# Shaping a helical minibinder for SaeR

The surface this binder covers on the response regulator SaeR, from Nitrososphaeria, is mostly one face of a helix. It is acidic at one end, turns largely nonpolar toward the middle, and is flanked by a loop leading into another helix. Every complex described here is a predicted structure, and every effect on binding is computed from those models rather than measured.

The target sequence, possibly a single domain of the protein: MLTESTVDNKHSIILVEDDIDVSNILAGHFNLAKFKVYKTASAIECLAKLKELNNRVDIILINGTIAADRGPMLIVNIRKLNLDVKIFALAENENSKTRVLDYGADEFAVKPISPTTVVEKISMLLMKKPVESQIK

The starting minibinder, 65 residues long: EEEAIREQYRIWKSTLASVTRKARAGLLTEAQARWRFDLLDTRGILIIQAWNEYVARERRRLGLN

In silico complex, binder last:
């Protein structure tokens, strides 16, 4: 009945998070949701990981709360590569929302947000648009 | 599947210890500490739930209700 495919990851995600505790906890949430998780601590490391993976990544989660202001620049650099990878930005406030979305993020959320909600939003972003999204 | 859940528990414990150490040392703001503990709380609940579901499925498969 159960097959080896039940241990296969459905999707791949790069986490961009410089706090190792947050990175480990978020990775755990995605692992239980059957994601293959690649942890990176900087924009430069994220771009290097993309290259190592031949750009075959389903989504990038960027902690856009930025003492370093690195999140928006990372998005620009990813889109300059003509990559259509999904990008989820997680920020401390809404100040950068319009800019982040204009630069190419597919979704923007503000902390605090439950990690379960983050995983749900990412899962929905990676699925085909449900018919209910056509309520016009 | 069992091994993956056990590994997630080990990581969770290690992370809890690290966050606690940083909070006691004054290395986190109140907001930072609160959010990290919220993440840990939610993660812990989900790990326990995954473990309980795994055990329940194995009991049913083995007829050990």

Two binder helices meet the target. The first places T15, S18, V19 and K22 around target D21. The second runs from W35 and R36, near target V22, to L46, against target L32. Each trial alters the reference, meaning the best design so far.

## Trial 1: W35L + R43N

Problem: What happens when two large side chains on the binder's second helix shrink?

Solution: The modelled interaction gets stronger, and this design becomes the reference. L35 gives up the tryptophan's contacts with target V22, L90, K111 and P112. N43 loses the arginine's hydrogen bond to the target G28 backbone and rests against I25 and H29. Elsewhere, binder E1 gains a salt bridge to target K34, and binder Q8 meets target N31 and L32. This trial alone cannot divide the credit between the changes.

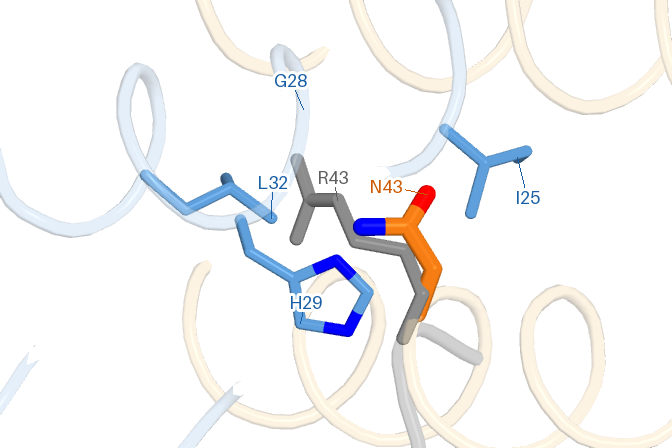
R43N beside target I25, G28, H29 and L32, with the old side chain gray, the new one orange and target residues blue. Only one of the repeated predictions is pictured each time, with dashes for its possible hydrogen bonds; the description keeps to bonds found in a majority of the models.

## Trial 2: Q8V + I47V

Problem: Does valine suit these two binder positions near target L32?

Solution: The pair is predicted to destabilize the complex and is dropped. V8 still touches target L32 but no longer reaches N31, and the salt bridge from binder E1 disappears. Position 47 only grazes L32 either way. The visible losses lie on the side of position 8, though neither change is tested alone.

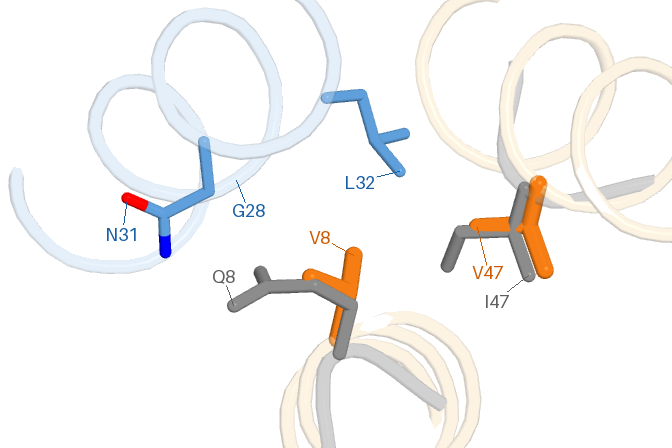
Q8V + I47V near target G28, N31 and L32.

## Trial 3: L35W

Problem: What if tryptophan returns to binder position 35 while N43 stays?

Solution: This is predicted to stabilize the complex, giving a new reference. Leucine had no lasting partner, whereas W35 lies against target V22, L90 and K111 and hydrogen bonds to the I113 backbone. Its broad ring and NH donor apparently outweigh losing binder E1's salt bridge and Q8's contact with target N31. Only R43N now differs from the start, which suggests that it drove the first trial's gain.

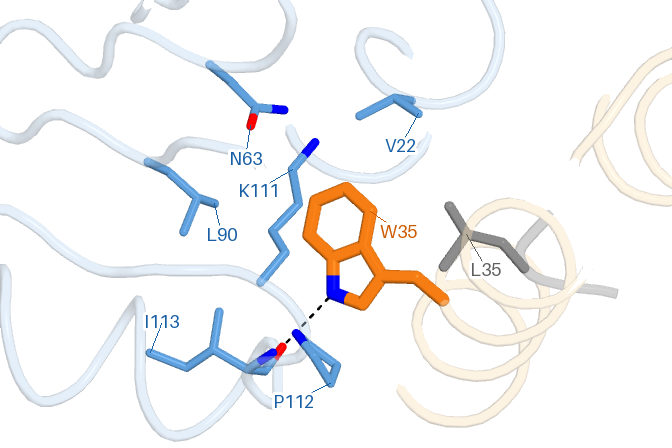
L35W among target V22, L90, K111 and I113.

## Trial 4: I11L + L46I

Problem: Does it matter where these two nonpolar binder side chains branch?

Solution: The modelled interaction gets weaker, so the reference stands. Position 11 still touches target N24, while I46 keeps target H29 and adds L32. The contacts do not explain the decline.

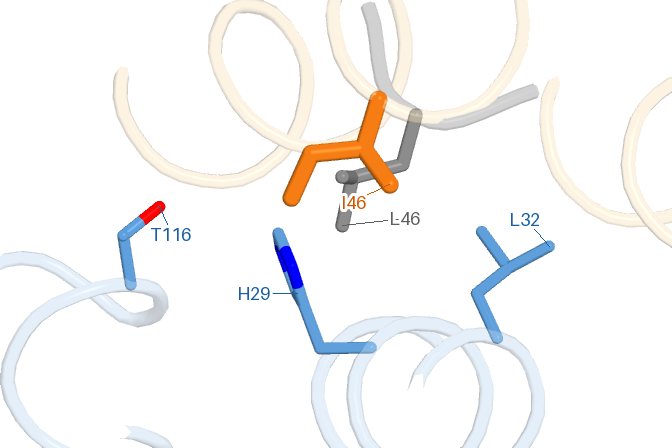
L46I beside target H29, L32 and T116.

## Trial 5: R36A

Problem: What follows from trimming binder R36 to a methyl group?

Solution: Alanine is predicted to destabilize the complex, and R36 stays. The salt bridge to target D19 and the packing against V22 both vanish, and binder W35 loses its hydrogen bond as its contacts shift. Binder K22 picks up D19, apparently without making up the difference.

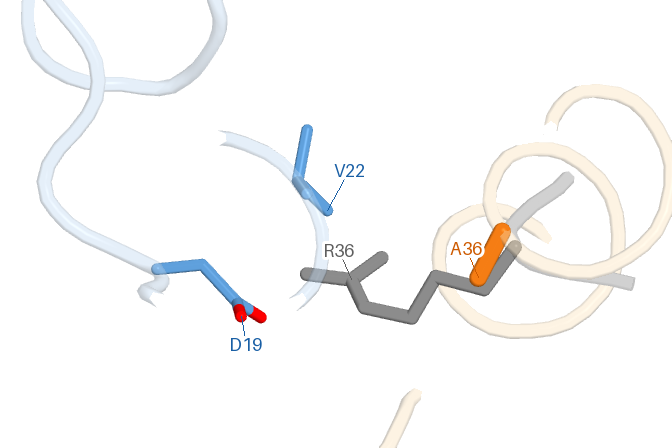
R36A next to target D19 and V22.

## Trial 6: T42R

Problem: How does a long, positive side chain fare at binder position 42?

Solution: The modelled interaction is about the same, and the reference keeps threonine. Arginine retains target P115 but exchanges contact with H29 for a hydrogen bond to T116, which looks like an even trade.

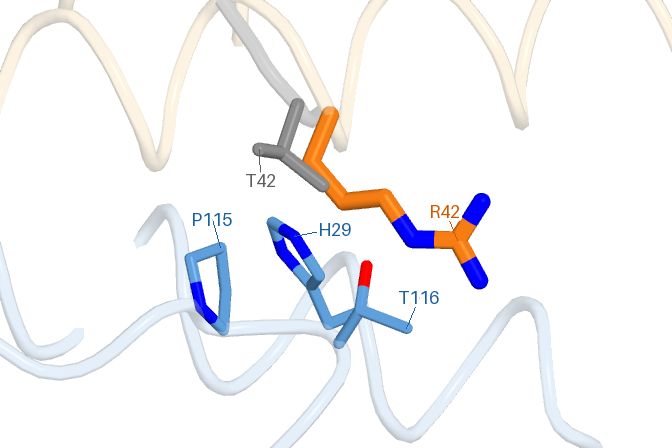
T42R with target H29, P115 and T116.

## Trial 7: R36L

Problem: Can leucine do the work of binder R36?

Solution: With leucine, the modelled interaction gets weaker, and the change is discarded. L36 preserves the packing against target V22 but cannot pair with D19, suggesting that nonpolar contact is only part of what arginine supplies.

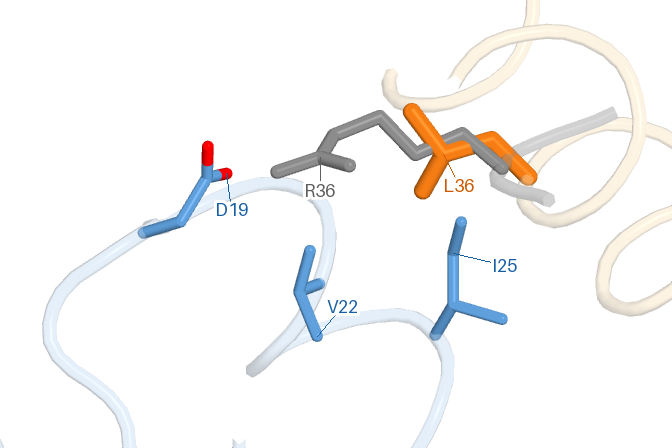
R36L beside target D19, V22 and I25.

## Trial 8: I11V + L40K

Problem: What comes of shortening binder I11 and putting a charge at position 40?

Solution: Together they are predicted to destabilize the complex severely, and neither is kept. In the reference, I11 touches target N24 and L40 touches target I25. The variant cannot be placed reliably, so its contacts are unknown. A lysine charge against nonpolar I25 is a plausible but unproven cause.

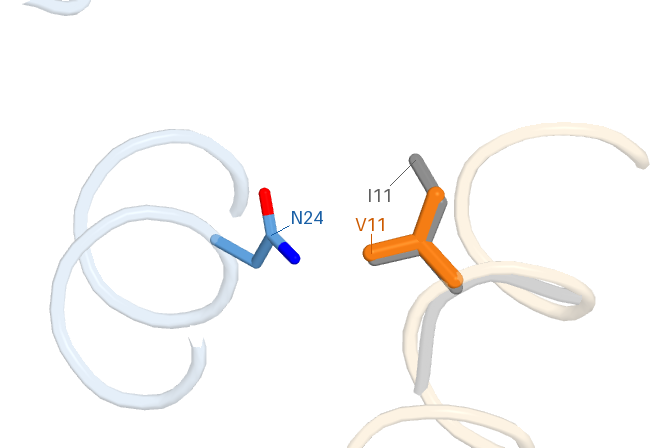
I11V near target N24.

## Trial 9: L46Q

Problem: How does a polar amide compare with leucine at binder position 46?

Solution: Predicted stability is essentially unchanged, so L46 remains. Leucine simply leans on target H29, while glutamine also hydrogen bonds to its side chain and backbone and touches L32. The new bonds may only repay the cost of taking polar groups out of water.

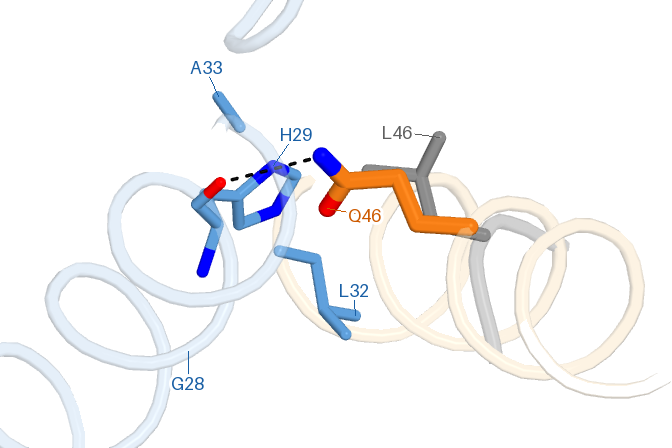
L46Q alongside target G28, H29, L32 and A33.

## Trial 10: I11V + V19E

Problem: What happens when valine at binder position 11 is paired with glutamate at 19?

Solution: The modelled interaction gets much weaker, leaving the reference in place. V11 keeps the contact with target N24. E19 still meets target D21, but now brings negative charge close to both D19 and D21, and several contacts from the binder's second helix disappear. Repulsion is a likely cause, although I11V appears in both large declines so far and cannot be cleared.

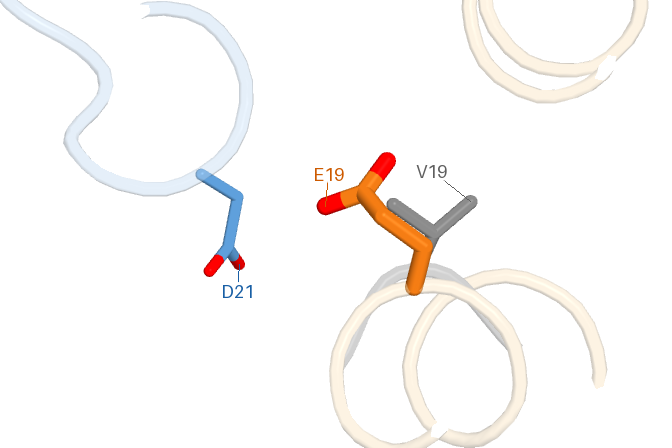
V19E next to target D21.

## Trial 11: R36M

Problem: Can long, flexible methionine stand in for binder R36?

Solution: The swap is predicted to destabilize the complex and is not carried forward. M36 touches target V22 but loses the bridge to D19, which binder K22 again takes up. Three neutral replacements now point to the value of a positive charge here.

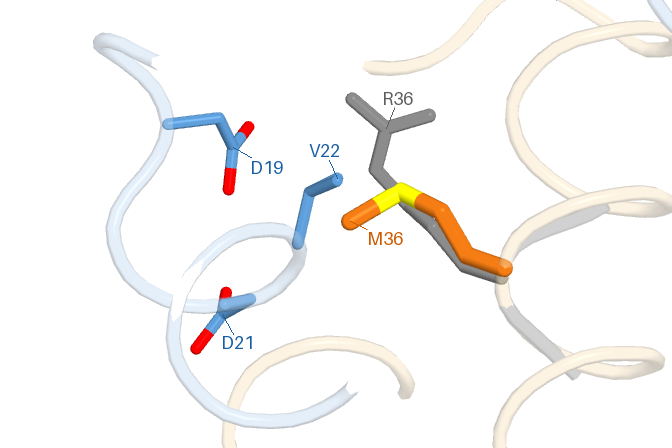
R36M near target D19, D21 and V22.

## Trial 12: R36K + L39Y

Problem: How does the binder respond to lysine at 36 and an aromatic ring at 39?

Solution: The modelled interaction gets far weaker, and both changes are dropped. K36 keeps the salt bridge to target D19 and adds one to D21. Y39 retains leucine's contacts with target I25, H29 and P115 and adds L26 and S114. However, binder W35 loses target L90, and binder N43 loses I25. Tyrosine's bulk may disturb the fit, but its effect cannot be separated from lysine's.

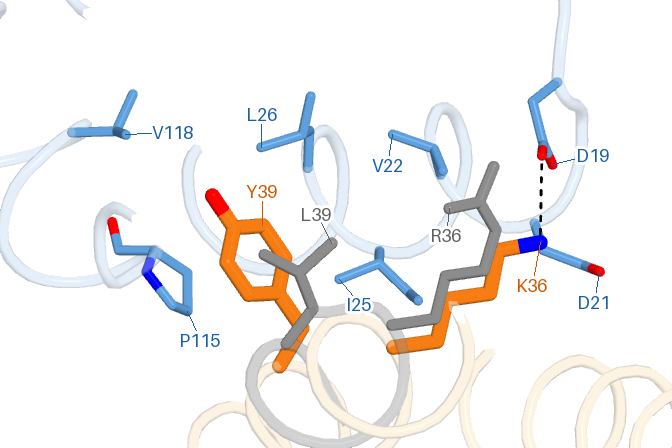
R36K + L39Y among target D19, D21, I25, L26 and P115.

## Trial 13: S18V + W35Q

Problem: What if binder position 18 turns nonpolar while 35 trades its ring for an amide?

Solution: This is predicted to destabilize the complex greatly, so the reference holds. No dependable binding arrangement emerges. Valine cannot make serine's hydrogen bond to target D21, and glutamine lacks the broad surface that tryptophan lays against target V22, L90 and K111. Either loss, or both, could be responsible.

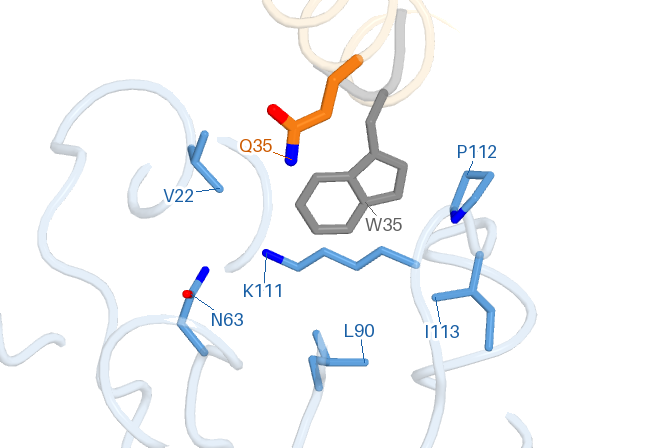
W35Q with target V22, L90, K111 and I113.

## Trial 14: T42S + N43M

Problem: How do serine and methionine fare at the two binder positions facing target H29?

Solution: The modelled interaction gets stronger, and both changes enter the reference. S42 keeps threonine's contacts with target H29 and P115 and adds a hydrogen bond to H29. M43 extends asparagine's reach from target I25 and H29 to G28 and L32, and its backbone also bonds to H29. A flexible nonpolar chain seems well matched to this helix face, though the gain belongs to the pair.

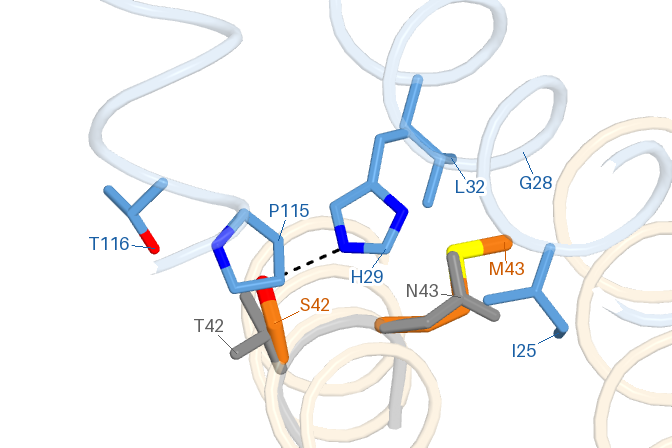
T42S + N43M against target I25, G28, H29, L32 and P115.

## Trial 15: Q8L + S42E

Problem: What do leucine at binder position 8 and glutamate at 42 do together?

Solution: The modelled interaction holds roughly level, and the reference is retained. L8 keeps target L32 but loses N31, while E42 keeps target P115 but loses H29, hydrogen bond included. The contacts do not show why this costs so little, but that bond appears dispensable.

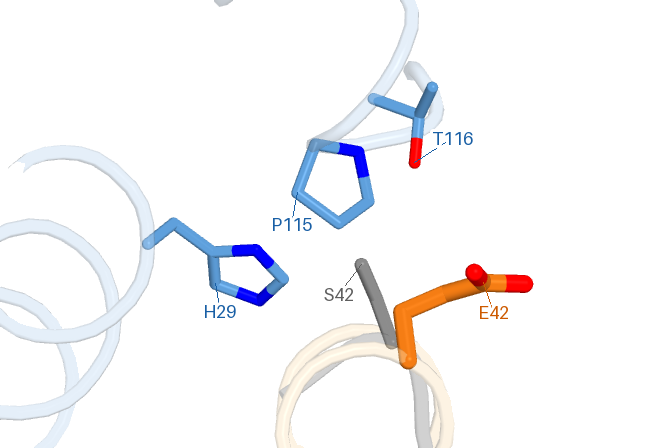
S42E beside target H29, P115 and T116.

## Trial 16: L39G

Problem: What happens when binder position 39 has no side chain at all?

Solution: Glycine is predicted to stabilize the complex and joins the reference. Leucine lay against target V22, I25, H29 and P115, whereas G39 only brushes the last three. Its binder neighbors rearrange: W35 leaves target L90 and K111 for I25 and L26, and R36 moves its packing from V22 to I25. The freed space may let tryptophan settle closer against the target helix.

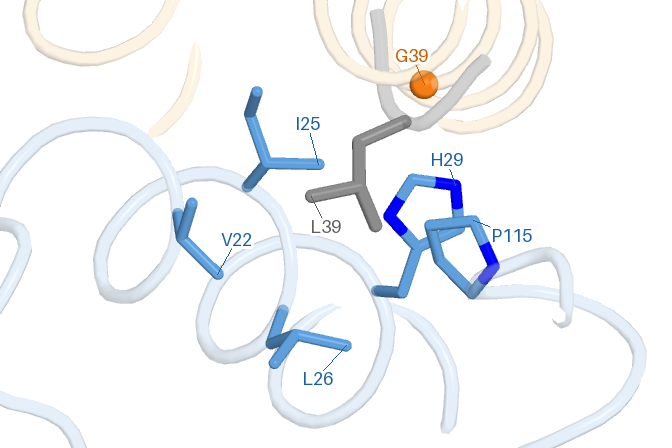
L39G near target V22, I25, L26, H29 and P115.

## The final design: L39G + T42S + R43M

The last reference is the best overall, with a modelled interaction far stronger than the start's and a confidently predicted interface.

Its sequence: EEEAIREQYRIWKSTLASVTRKARAGLLTEAQARWRFDGLDSMGILIIQAWNEYVARERRRLGLN

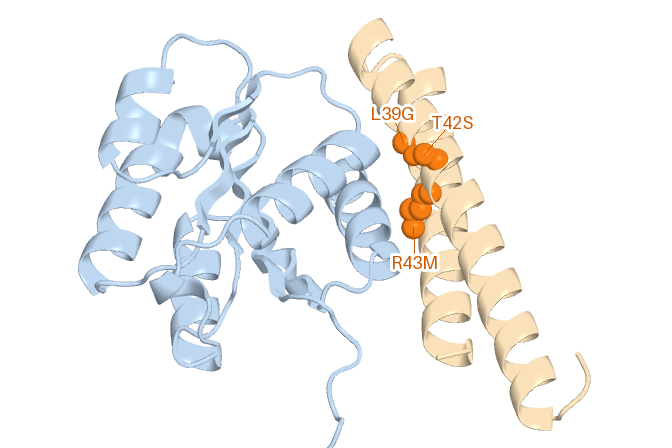
The whole final complex, with the target pale blue, the binder pale orange and side chains that differ from the start as orange spheres.

## What this target wants from a binder

At the acidic end, the predictions favor positive charges and hydrogen bond donors. Binder R36 pairs with target D19 and outperforms alanine, leucine and methionine, while binder K22 and S18 engage target D21.

In the middle, they favor tryptophan at binder position 35, covering target V22, I25, L26 and P115 and bonding to the I113 backbone, with glycine a turn away at 39. Binder T15 and L40 also cover target I25. Farther along, they favor binder M43 together with S42 around target H29, with L46 and I47 against target L32. Binder position 42 tolerates varied polar residues, and 46 accepts glutamine.

The models argue against a neutral residue at binder position 36 or leucine at 35. Glutamate at 19, lysine at 40, tyrosine at 39 and glutamine at 35 also look risky, though each appears only alongside another change. Throughout, the predictions seem to reward side chains that fit together more than they reward extra contacts.